The surface this antibody Fv covers is part helix and part loop, with charged side chains set among hydrophobic ones. It belongs to a putative carboxymethylenebutenolidase from Synechocystis sp. Every structure and outcome here is computed rather than measured.

Target sequence: MTVDIKTTLVTIPNQNLQIAGYLAEPVAVGQYPVVIVIQEIFGVNSHIRDVTERVAKEGYVAIAPAIYQRQAPGFEEGYTPEGIEAGRKLKDQTSSAEILSDLEATIAYAQTLPNVKPEEVGLIGFCFGGWIVYLGASLPTVKATASFYGAGIPHWAPGTAEPPITYTDKIQGTLYAFFGLEDTSIPMADTEQIEQALTKYQVNHKIFRYPGADHGFFCDQRASYNAEAAADAWQKVKQLFQTELK

Starting Fv: VH: QVQLVQSGAEVKKPGSSVKVSCKASGGTFSSYAISWVRQAPGQGLEWMGGIIPIFGTANYAQKFQGRVTITADKSTSTAYMELSSLRSEDTAVYYCARDKYDFWSGYYGMDVWGQGTTVTVSS VL: QSVLTQPPSASGTPGQRVTISCSGSSSNIGSDTVNWYQQLPGTAPKLLIYSNNQRPSGVPDRFSGSKSGTSASLAISGLQSEDEADYYCAAWDDSLSGPVFGGGIKLTVL

Predicted starting complex, target first:
Amino acid sequence: MTVDIKTTLVTIPNQNLQIAGYLAEPVAVGQYPVVIVIQEIFGVNSHIRDVTERVAKEGYVAIAPAIYQRQAPGFEEGYTPEGIEAGRKLKDQTSSAEILSDLEATIAYAQTLPNVKPEEVGLIGFCFGGWIVYLGASLPTVKATASFYGAGIPHWAPGTAEPPITYTDKIQGTLYAFFGLEDTSIPMADTEQIEQALTKYQVNHKIFRYPGADHGFFCDQRASYNAEAAADAWQKVKQLFQTELK
Amino acid sequence: QVQLVQSGAEVKKPGSSVKVSCKASGGTFSSYAISWVRQAPGQGLEWMGGIIPIFGTANYAQKFQGRVTITADKSTSTAYMELSSLRSEDTAVYYCARDKYDFWSGYYGMDVWGQGTTVTVSS
Amino acid sequence: QSVLTQPPSASGTPGQRVTISCSGSSSNIGSDTVNWYQQLPGTAPKLLIYSNNQRPSGVPDRFSGSKSGTSASLAISGLQSEDEADYYCAAWDDSLSGPVFGGGIKLTVL
Repeated sequence: MTVDIKTTLVTIPNQNLQIAGYLAEPVAVGQYPVVIVIQEIFGVNSHIRDVTERVAKEGYVAIAPAIYQRQAPGFEEGYTPEGIEAGRKLKDQTSSAEILSDLEATIAYAQTLPNVKPEEVGLIGFCFGGWIVYLGASLPTVKATASFYGAGIPHWAPGTAEPPITYTDKIQGTLYAFFGLEDTSIPMADTEQIEQALTKYQVNHKIFRYPGADHGFFCDQRASYNAEAAADAWQKVKQLFQTELK
Repeated sequence: QVQLVQSGAEVKKPGSSVKVSCKASGGTFSSYAISWVRQAPGQGLEWMGGIIPIFGTANYAQKFQGRVTITADKSTSTAYMELSSLRSEDTAVYYCARDKYDFWSGYYGMDVWGQGTTVTVSS
Repeated sequence: QSVLTQPPSASGTPGQRVTISCSGSSSNIGSDTVNWYQQLPGTAPKLLIYSNNQRPSGVPDRFSGSKSGTSASLAISGLQSEDEADYYCAAWDDSLSGPVFGGGIKLTVL
């Protein structure tokens, strides 16, 4: 059952920083959980705006903050070699501490909205955003996390920071992770390390592995789109948020 | 191991076009760029353009814009480079290369090369 | 008219250490990593160094790379006769939106 939505460009304050955000919310009067939608390396582009709207149509207040606000305000790229190189360089210039601070600021901003249920926070993110939401799941207010093809979760962080897997013991909510089996950016061993960490620290979780799916399989604007995997993953995301965000 | 096998040598007249194929085997075709690099006799390496099969988009060096078309067929794991309006200075060996592009850690470069295709343009 | 500048030739004797230079700009070497390719006579190029200083599997540790500012270097220690080849530096160039090569350097082992 989908609902009518409206969309707004907003500004999310974080101390001296003004973070651009894309907000999608149900038109009907009510109190809705919030879901934060996290970009790939390409900024809050047409795909991320589409996902933000899809989440809102399921009965959530959905907001996509610009992760690159410090590095490149207004950055948005398509799926081209130029876009990859530009986005990858910006990813490498980020800071885990700043990302967590910006997620907290986004949560705080959403909680000022009159139609948001306090303390009902979900995360969904793709590629770099899959990495970010795994890290963000460590925030105590996060109840549900959908991490899509997050590369580098066991092994990579910008600068000298620890990779997100080292924060697994702080995850209090439920985490679903989604991987394509043809994704060469994320070896099977990485997905196994993630599953082992989640099990070790008794995080409520599920790992979904899709035969025939490659990196970016959820994005219908890329040649790697896999309609069967994307449809199944979306059903799992809806179930997760319906169960965990009340 | 990934291998790239190119189509055979071509002799062409000025003003015509050539289409070189590059078939990948032994790895994931869609996850890497395929670049085309040419080398004229006694000269250095010159990047012509490339395609990222998972995006389905190509980019071209400015020098070749308008004369080169690069495509990929995922179902056959084959990339193609077509160069039109051939001139004698287009006589070269044309290589395809897997352009390993790790969007997490950076640009690796061309880690697997085809054997090369000699194109001779003579009247 | 290569975007990256290399000297045209170098020479050394077996056992010697040779350093091969490459100069670029802020739009390529200054903002991205450097690769090196070895091309033996009559063969396709082979990736020798990636990510400034990393060796692919099978490349001997007598080959090493470094980068400083907008310049890069390839060093070959313990020079051997089979090292006689053409060597190319390469990097992604932001302004040209693609990889660029040096003009190549012919290494002769005497």

Numbering is sequential along each chain. Binder residues are marked VH or VL, and the rest are the target's. Each variant is built on the best design so far, the baseline, and compared with it.

## Variant 1: CDR-H3 aromatics

VH Y101K and F103S replace two aromatic rings, whose contacts are unknown because the starting Fv has no reliable placement on the target. The change seems to hurt predicted binding. The variant cannot be placed either, so contacts offer no explanation, and both mutations are dropped.

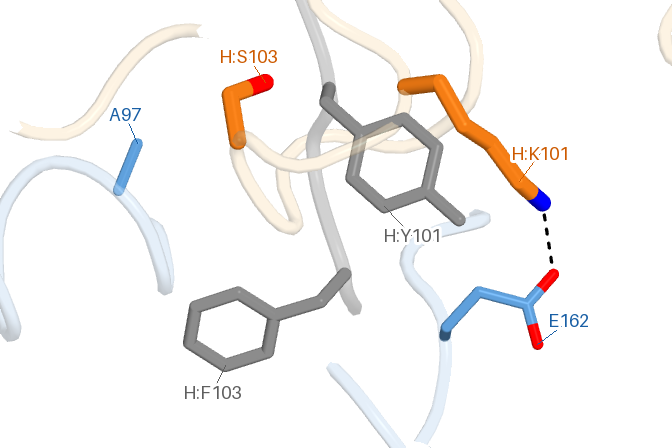
VH Y101K and F103S near target Ala97 and Glu162, with the old binder overlaid on the new pose, old side chains gray, new ones orange and target residues blue. Each close-up shows one of several predicted models, with close polar atoms joined by dashes; the text counts only contacts that most of the models share.

## Variant 2: Moving a charge

VH K100S and Y108R move a positive charge along CDR-H3, again from unknown starting contacts. The predicted effect on target engagement is a slight improvement. The Fv now settles into a pose, but neither new residue holds on to the target, suggesting an indirect effect on the loop. This becomes the baseline.

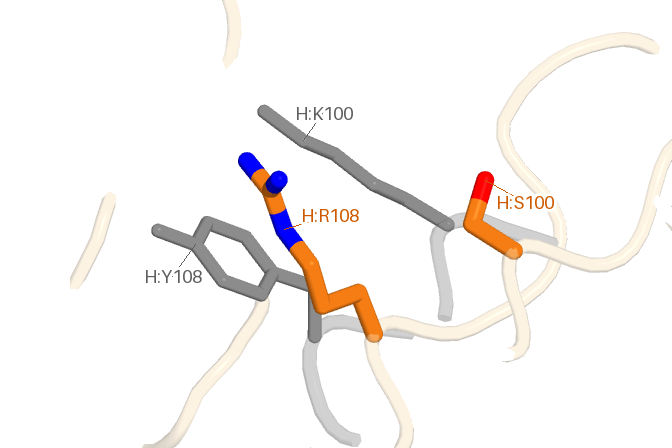
VH K100S and Y108R, with no target residue close enough to show.

## Variant 3: Arginine and lysine

VH S100R and R108K revisit those two noncontacting positions. Given these mutations, the variant is expected to surpass the baseline in binding.

The contacts shift in CDR-H2 instead. VH Ile54 and VH Phe55 gain packing against Ala223, and the latter also reaches Gln221. VH Ile54 loses its backbone hydrogen bonds to Ala223 and Ser224, and VH Ile52 leaves Ile84. This trade does not clearly explain the gain. Both mutations carry forward.

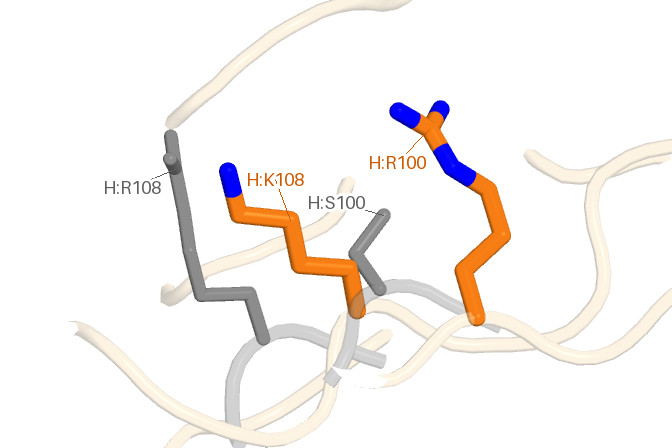
VH S100R and R108K, with no target residue nearby.

## Variant 4: Both chains

VH S35N and K108S join VL S51D and P99V, all at sites without lasting target contact. The takeaway is that predicted binding probably deteriorates. The new residues make no stable contacts either. CDR-H1 gains hydrogen bonds to Asp214 and Thr184 while CDR-H2 loses packing against Gln221 and Ala223, but no single mutation can be blamed. The baseline stays.

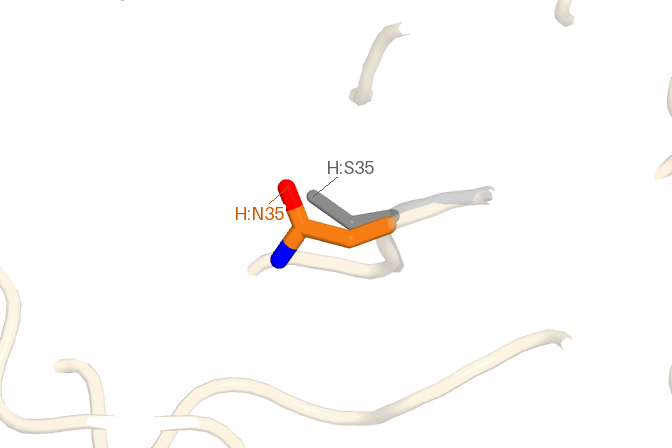
VH S35N, with the old binder overlaid on the new pose and no target residue nearby.

## Variant 5: VH position 108

VH K108S alone removes a lysine that does not consistently touch the target. The complex is predicted to be about as tight as the baseline's. Serine also stays out of contact, and CDR-H2 trades some packing around Gln221 to Ala223 for Thr80 and Ile84. The charge appears dispensable, but the mutation is not kept.

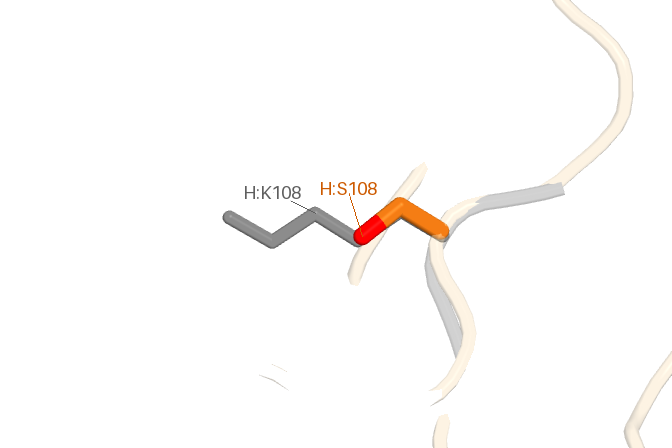
VH K108S, with the old binder overlaid on the new pose and no target residue nearby.

## Variant 6: A CDR-H2 ring

VH F55Q puts a polar amide in place of a ring that rests against Gln221, Arg222 and Ala223. The change seems to do little to predicted binding. Glutamine only grazes those residues and Tyr79, but new packing of VH Thr57 against Thr80 and VL Asp32 against Lys89 may compensate. Phenylalanine stays.

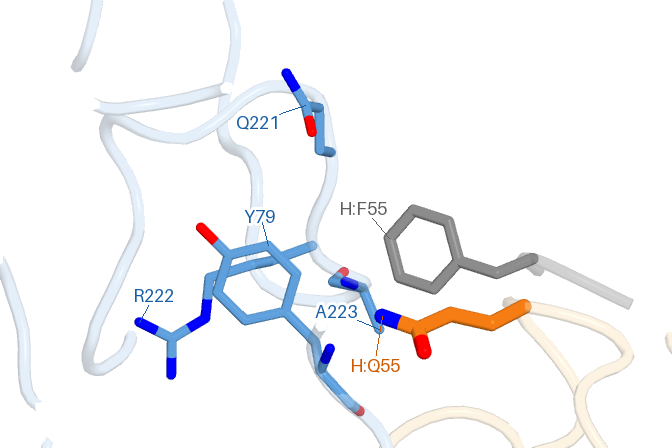
VH F55Q beside target Tyr79, Gln221, Arg222 and Ala223.

## Variant 7: A VH pair

VH S35N and K108S, both at noncontacting sites, return without the VL mutations. Predicted target engagement is comparable to the baseline's. As in variant 4, CDR-H1 gains contacts with Thr184 and Asp214 as CDR-H2 loses others. That hints that the VL pair lies behind variant 4's probable decline. Nothing is carried forward.

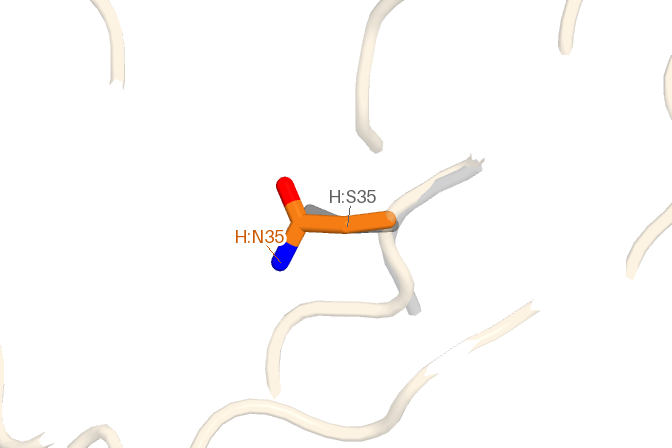
VH S35N, with the old binder superimposed on the new pose and no target residue in range.

## Variant 8: Conservative swaps

VH I54M replaces a side chain lying against Ala223, while VH R100K and K108R swap basic residues with no regular target partner. Given these mutations, the variant is expected to roughly equal the baseline.

VH Met54 reaches His215 and makes backbone hydrogen bonds with Ala223 and Ser224. However, VH Asn59 loses Glu82 and VH Phe55 loses its packing against Ala223, so gains and losses may cancel. The baseline stands.

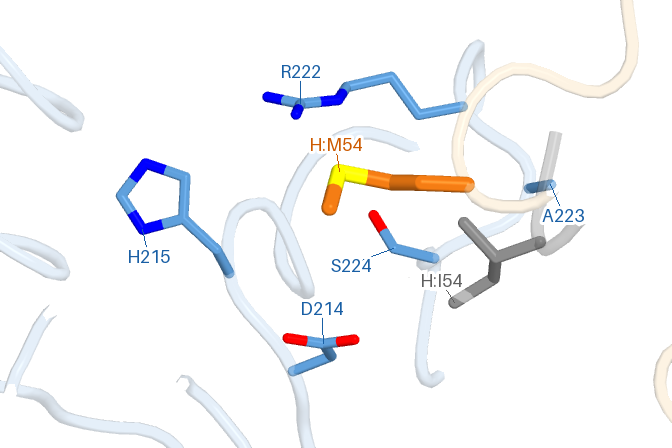
VH I54M among target Asp214, His215, Arg222, Ala223 and Ser224, with the old binder overlaid on the new pose.

## Variant 9: Position 33 in each chain

VH A33Y, S35N and R100K accompany VL T33Y. None of the outgoing residues has a persistent target contact. Here the takeaway is that predicted binding improves greatly.

Of the new residues, only VH Tyr33 reliably touches the target, at Pro81. VH Asn59 also gains packing against Pro81 as VH Tyr101 gives it up, and VH Thr57 meets Thr80. Aromatic rings pair well with proline, making VH Tyr33 a plausible contributor, though no variant isolates it. All four mutations enter the baseline.

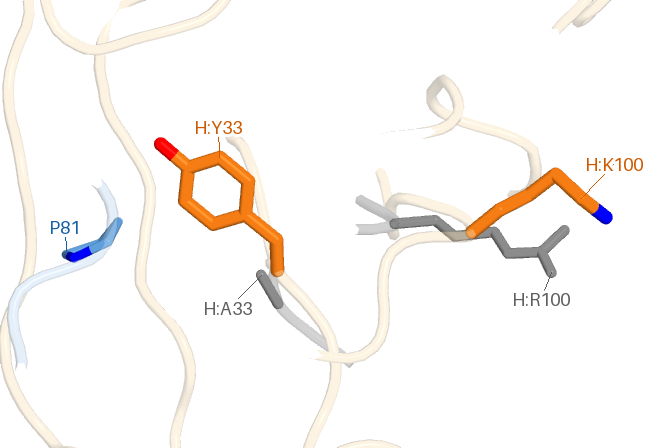
VH A33Y and R100K with target Pro81, the old binder overlaid on the new pose.

## Variant 10: Moving a VL tyrosine

VL Y33T and P99Y alter two residues that lack stable target contacts. The resulting complex is predicted to be less tight than the baseline's. Neither replacement engages the target, but VH Trp104 loses its packing against Cys127 and Trp156. That hydrophobic loss may outweigh new CDR-H2 contacts. Both mutations are discarded.

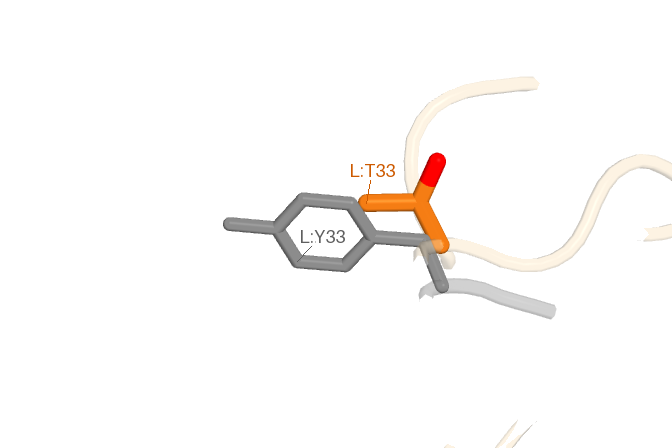
VL Y33T, with no target residue nearby.

## Variant 11: Serines and an aspartate

VH Y101S removes a ring that leans on Ile84, while VH K108S and VL S51D change noncontacting sites. The combination seems to help predicted binding a great deal.

None of the new residues holds a target contact, but VH Tyr107 now lies against Glu85. Smaller side chains may let CDR-H3 settle against this helix, and the aspartate may suit its positive Arg88 and Lys89 from a distance. The contributions cannot be separated, although VH K108S alone is about neutral in variant 5. All three carry forward.

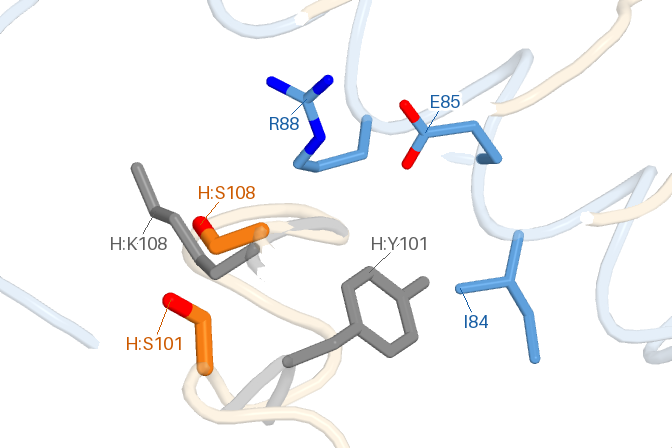
VH Y101S and K108S with target Ile84, Glu85 and Arg88.

## Variant 12: Branched side chains

VH S101T, VL Y33T and VL P99V introduce beta-branched side chains where the old ones have no lasting target contact. Predicted engagement is reduced relative to the baseline. The replacements add no contacts themselves. VH Phe103 gains Ile41, but VH Tyr107 loses its Glu85 packing and its hydrogen bond to the Pro81 backbone, a possible cause of the decline. The baseline is retained.

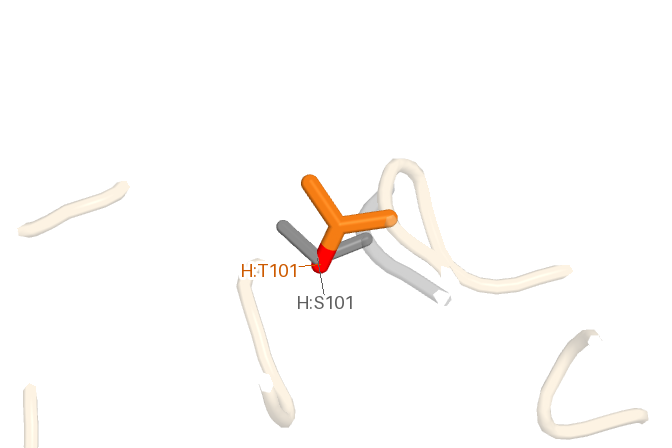
VH S101T, with no target residue in range.

## Variant 13: The VL pair in a new setting

VL Y33T and P99Y, still at noncontacting sites, are now made on the updated baseline. Given this pair, the variant is expected to bind about as well as that baseline. VH Asp102 loses its hydrogen bond to Ser185, perhaps offset by VH Tyr107 packing against Pro81 and VH Lys74 bonding to the Ala223 backbone. The contrast with variant 10 suggests that background matters. Neither mutation is kept.

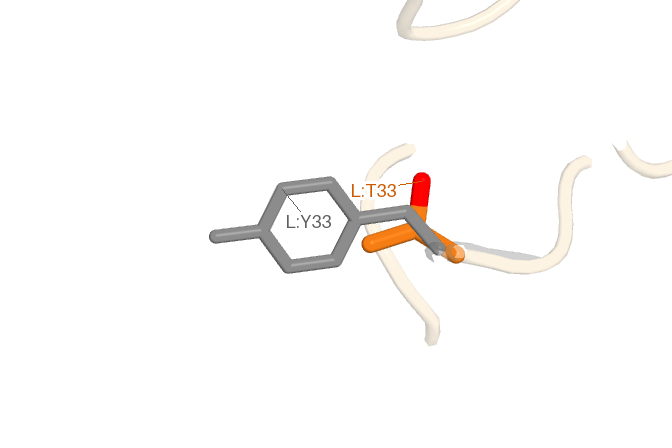
VL Y33T, with no target residue close enough to show.

## Variant 14: Leucines

VH G50L, T57L and W104L all introduce leucine. VH Gly50 brushes Pro81, and VH Thr57 rests on Thr80. VH Trp104 nestles among Lys91, Cys127, Phe128, Ala151 and Trp156, with a backbone hydrogen bond to Lys91. The takeaway is that predicted binding deteriorates sharply.

The Fv can no longer be placed with confidence. Leucine probably cannot fill the space of tryptophan's broad ring system, though crowding at VH position 50 or the change at VH position 57 could also be responsible. All three are rejected.

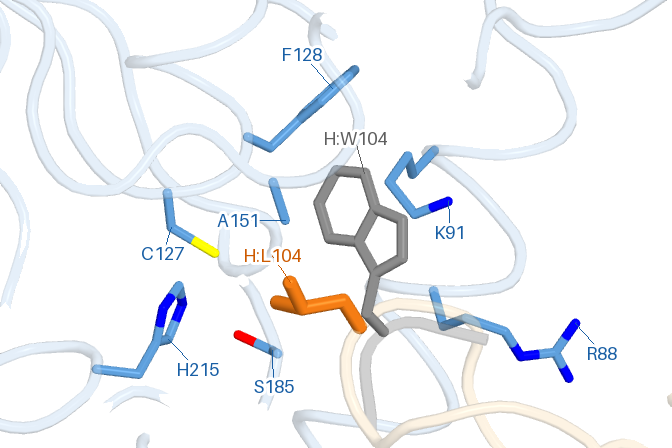
VH W104L among target Arg88, Lys91, Cys127, Phe128, Ala151, Ser185 and His215.

## Variant 15: VL position 33

VL Y33T alone removes a tyrosine with no consistent target contact. The complex is predicted to be less tight than the baseline's.

Threonine makes no contact either. As in variant 12, VH Tyr107 loses its Pro81 hydrogen bond and Glu85 packing, although its backbone and VH Tyr33 gain hydrogen bonds to Glu85. VL Tyr33 may therefore help position CDR-H3, with VL Tyr99 possibly compensating in variant 13 but not in variant 10. The tyrosine stays.

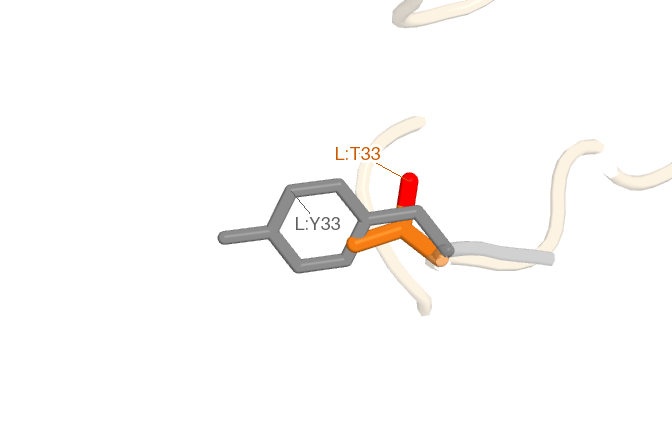
VL Y33T, with no target residue in range.

## What the predictions favor

The best design is variant 11, which has a confident modelled interface and is predicted to bind far better than the start. It carries VH A33Y, S35N, Y101S and Y108S, plus VL T33Y and S51D.

Final Fv: VH: QVQLVQSGAEVKKPGSSVKVSCKASGGTFSSYYINWVRQAPGQGLEWMGGIIPIFGTANYAQKFQGRVTITADKSTSTAYMELSSLRSEDTAVYYCARDKSDFWSGYSGMDVWGQGTTVTVSS VL: QSVLTQPPSASGTPGQRVTISCSGSSSNIGSDYVNWYQQLPGTAPKLLIYDNNQRPSGVPDRFSGSKSGTSASLAISGLQSEDEADYYCAAWDDSLSGPVFGGGIKLTVL

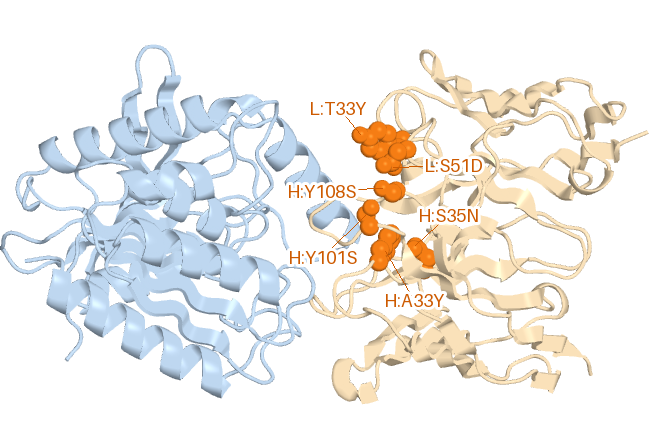
The final complex, with the target pale blue, the binder pale orange and side chains that differ from the start as orange spheres.

The predictions favor an aromatic core: VH Trp104 against Cys127, Phe128 and Trp156, and VH Phe103 against Ile84, Cys127 and His215. More rings cover the target helix, with VH Tyr33 on Pro81, VH Tyr107 on Glu85, and VL Trp92 on Glu82 and Glu85. VH Ile54 and VH Phe55 add packing and backbone hydrogen bonds to Ser224 and Ala223, though an earlier baseline tolerates methionine and glutamine, respectively.

Around that core, small polar side chains fit: VH Ser30, VH Ser31, VH Asn59 and VH Asp102 bond to Asp214, Thr184, Glu82 and Ser185, respectively. Acidic VL Asp32 and VL Asp94 pair with Lys89.

Away from direct contact, the predictions favor keeping VL Tyr33, and serines at VH positions 101 and 108 together with VL Asp51. They argue against putting leucine at VH positions 50, 57 and 104 together, and against assuming that a residue is expendable because it does not touch the target.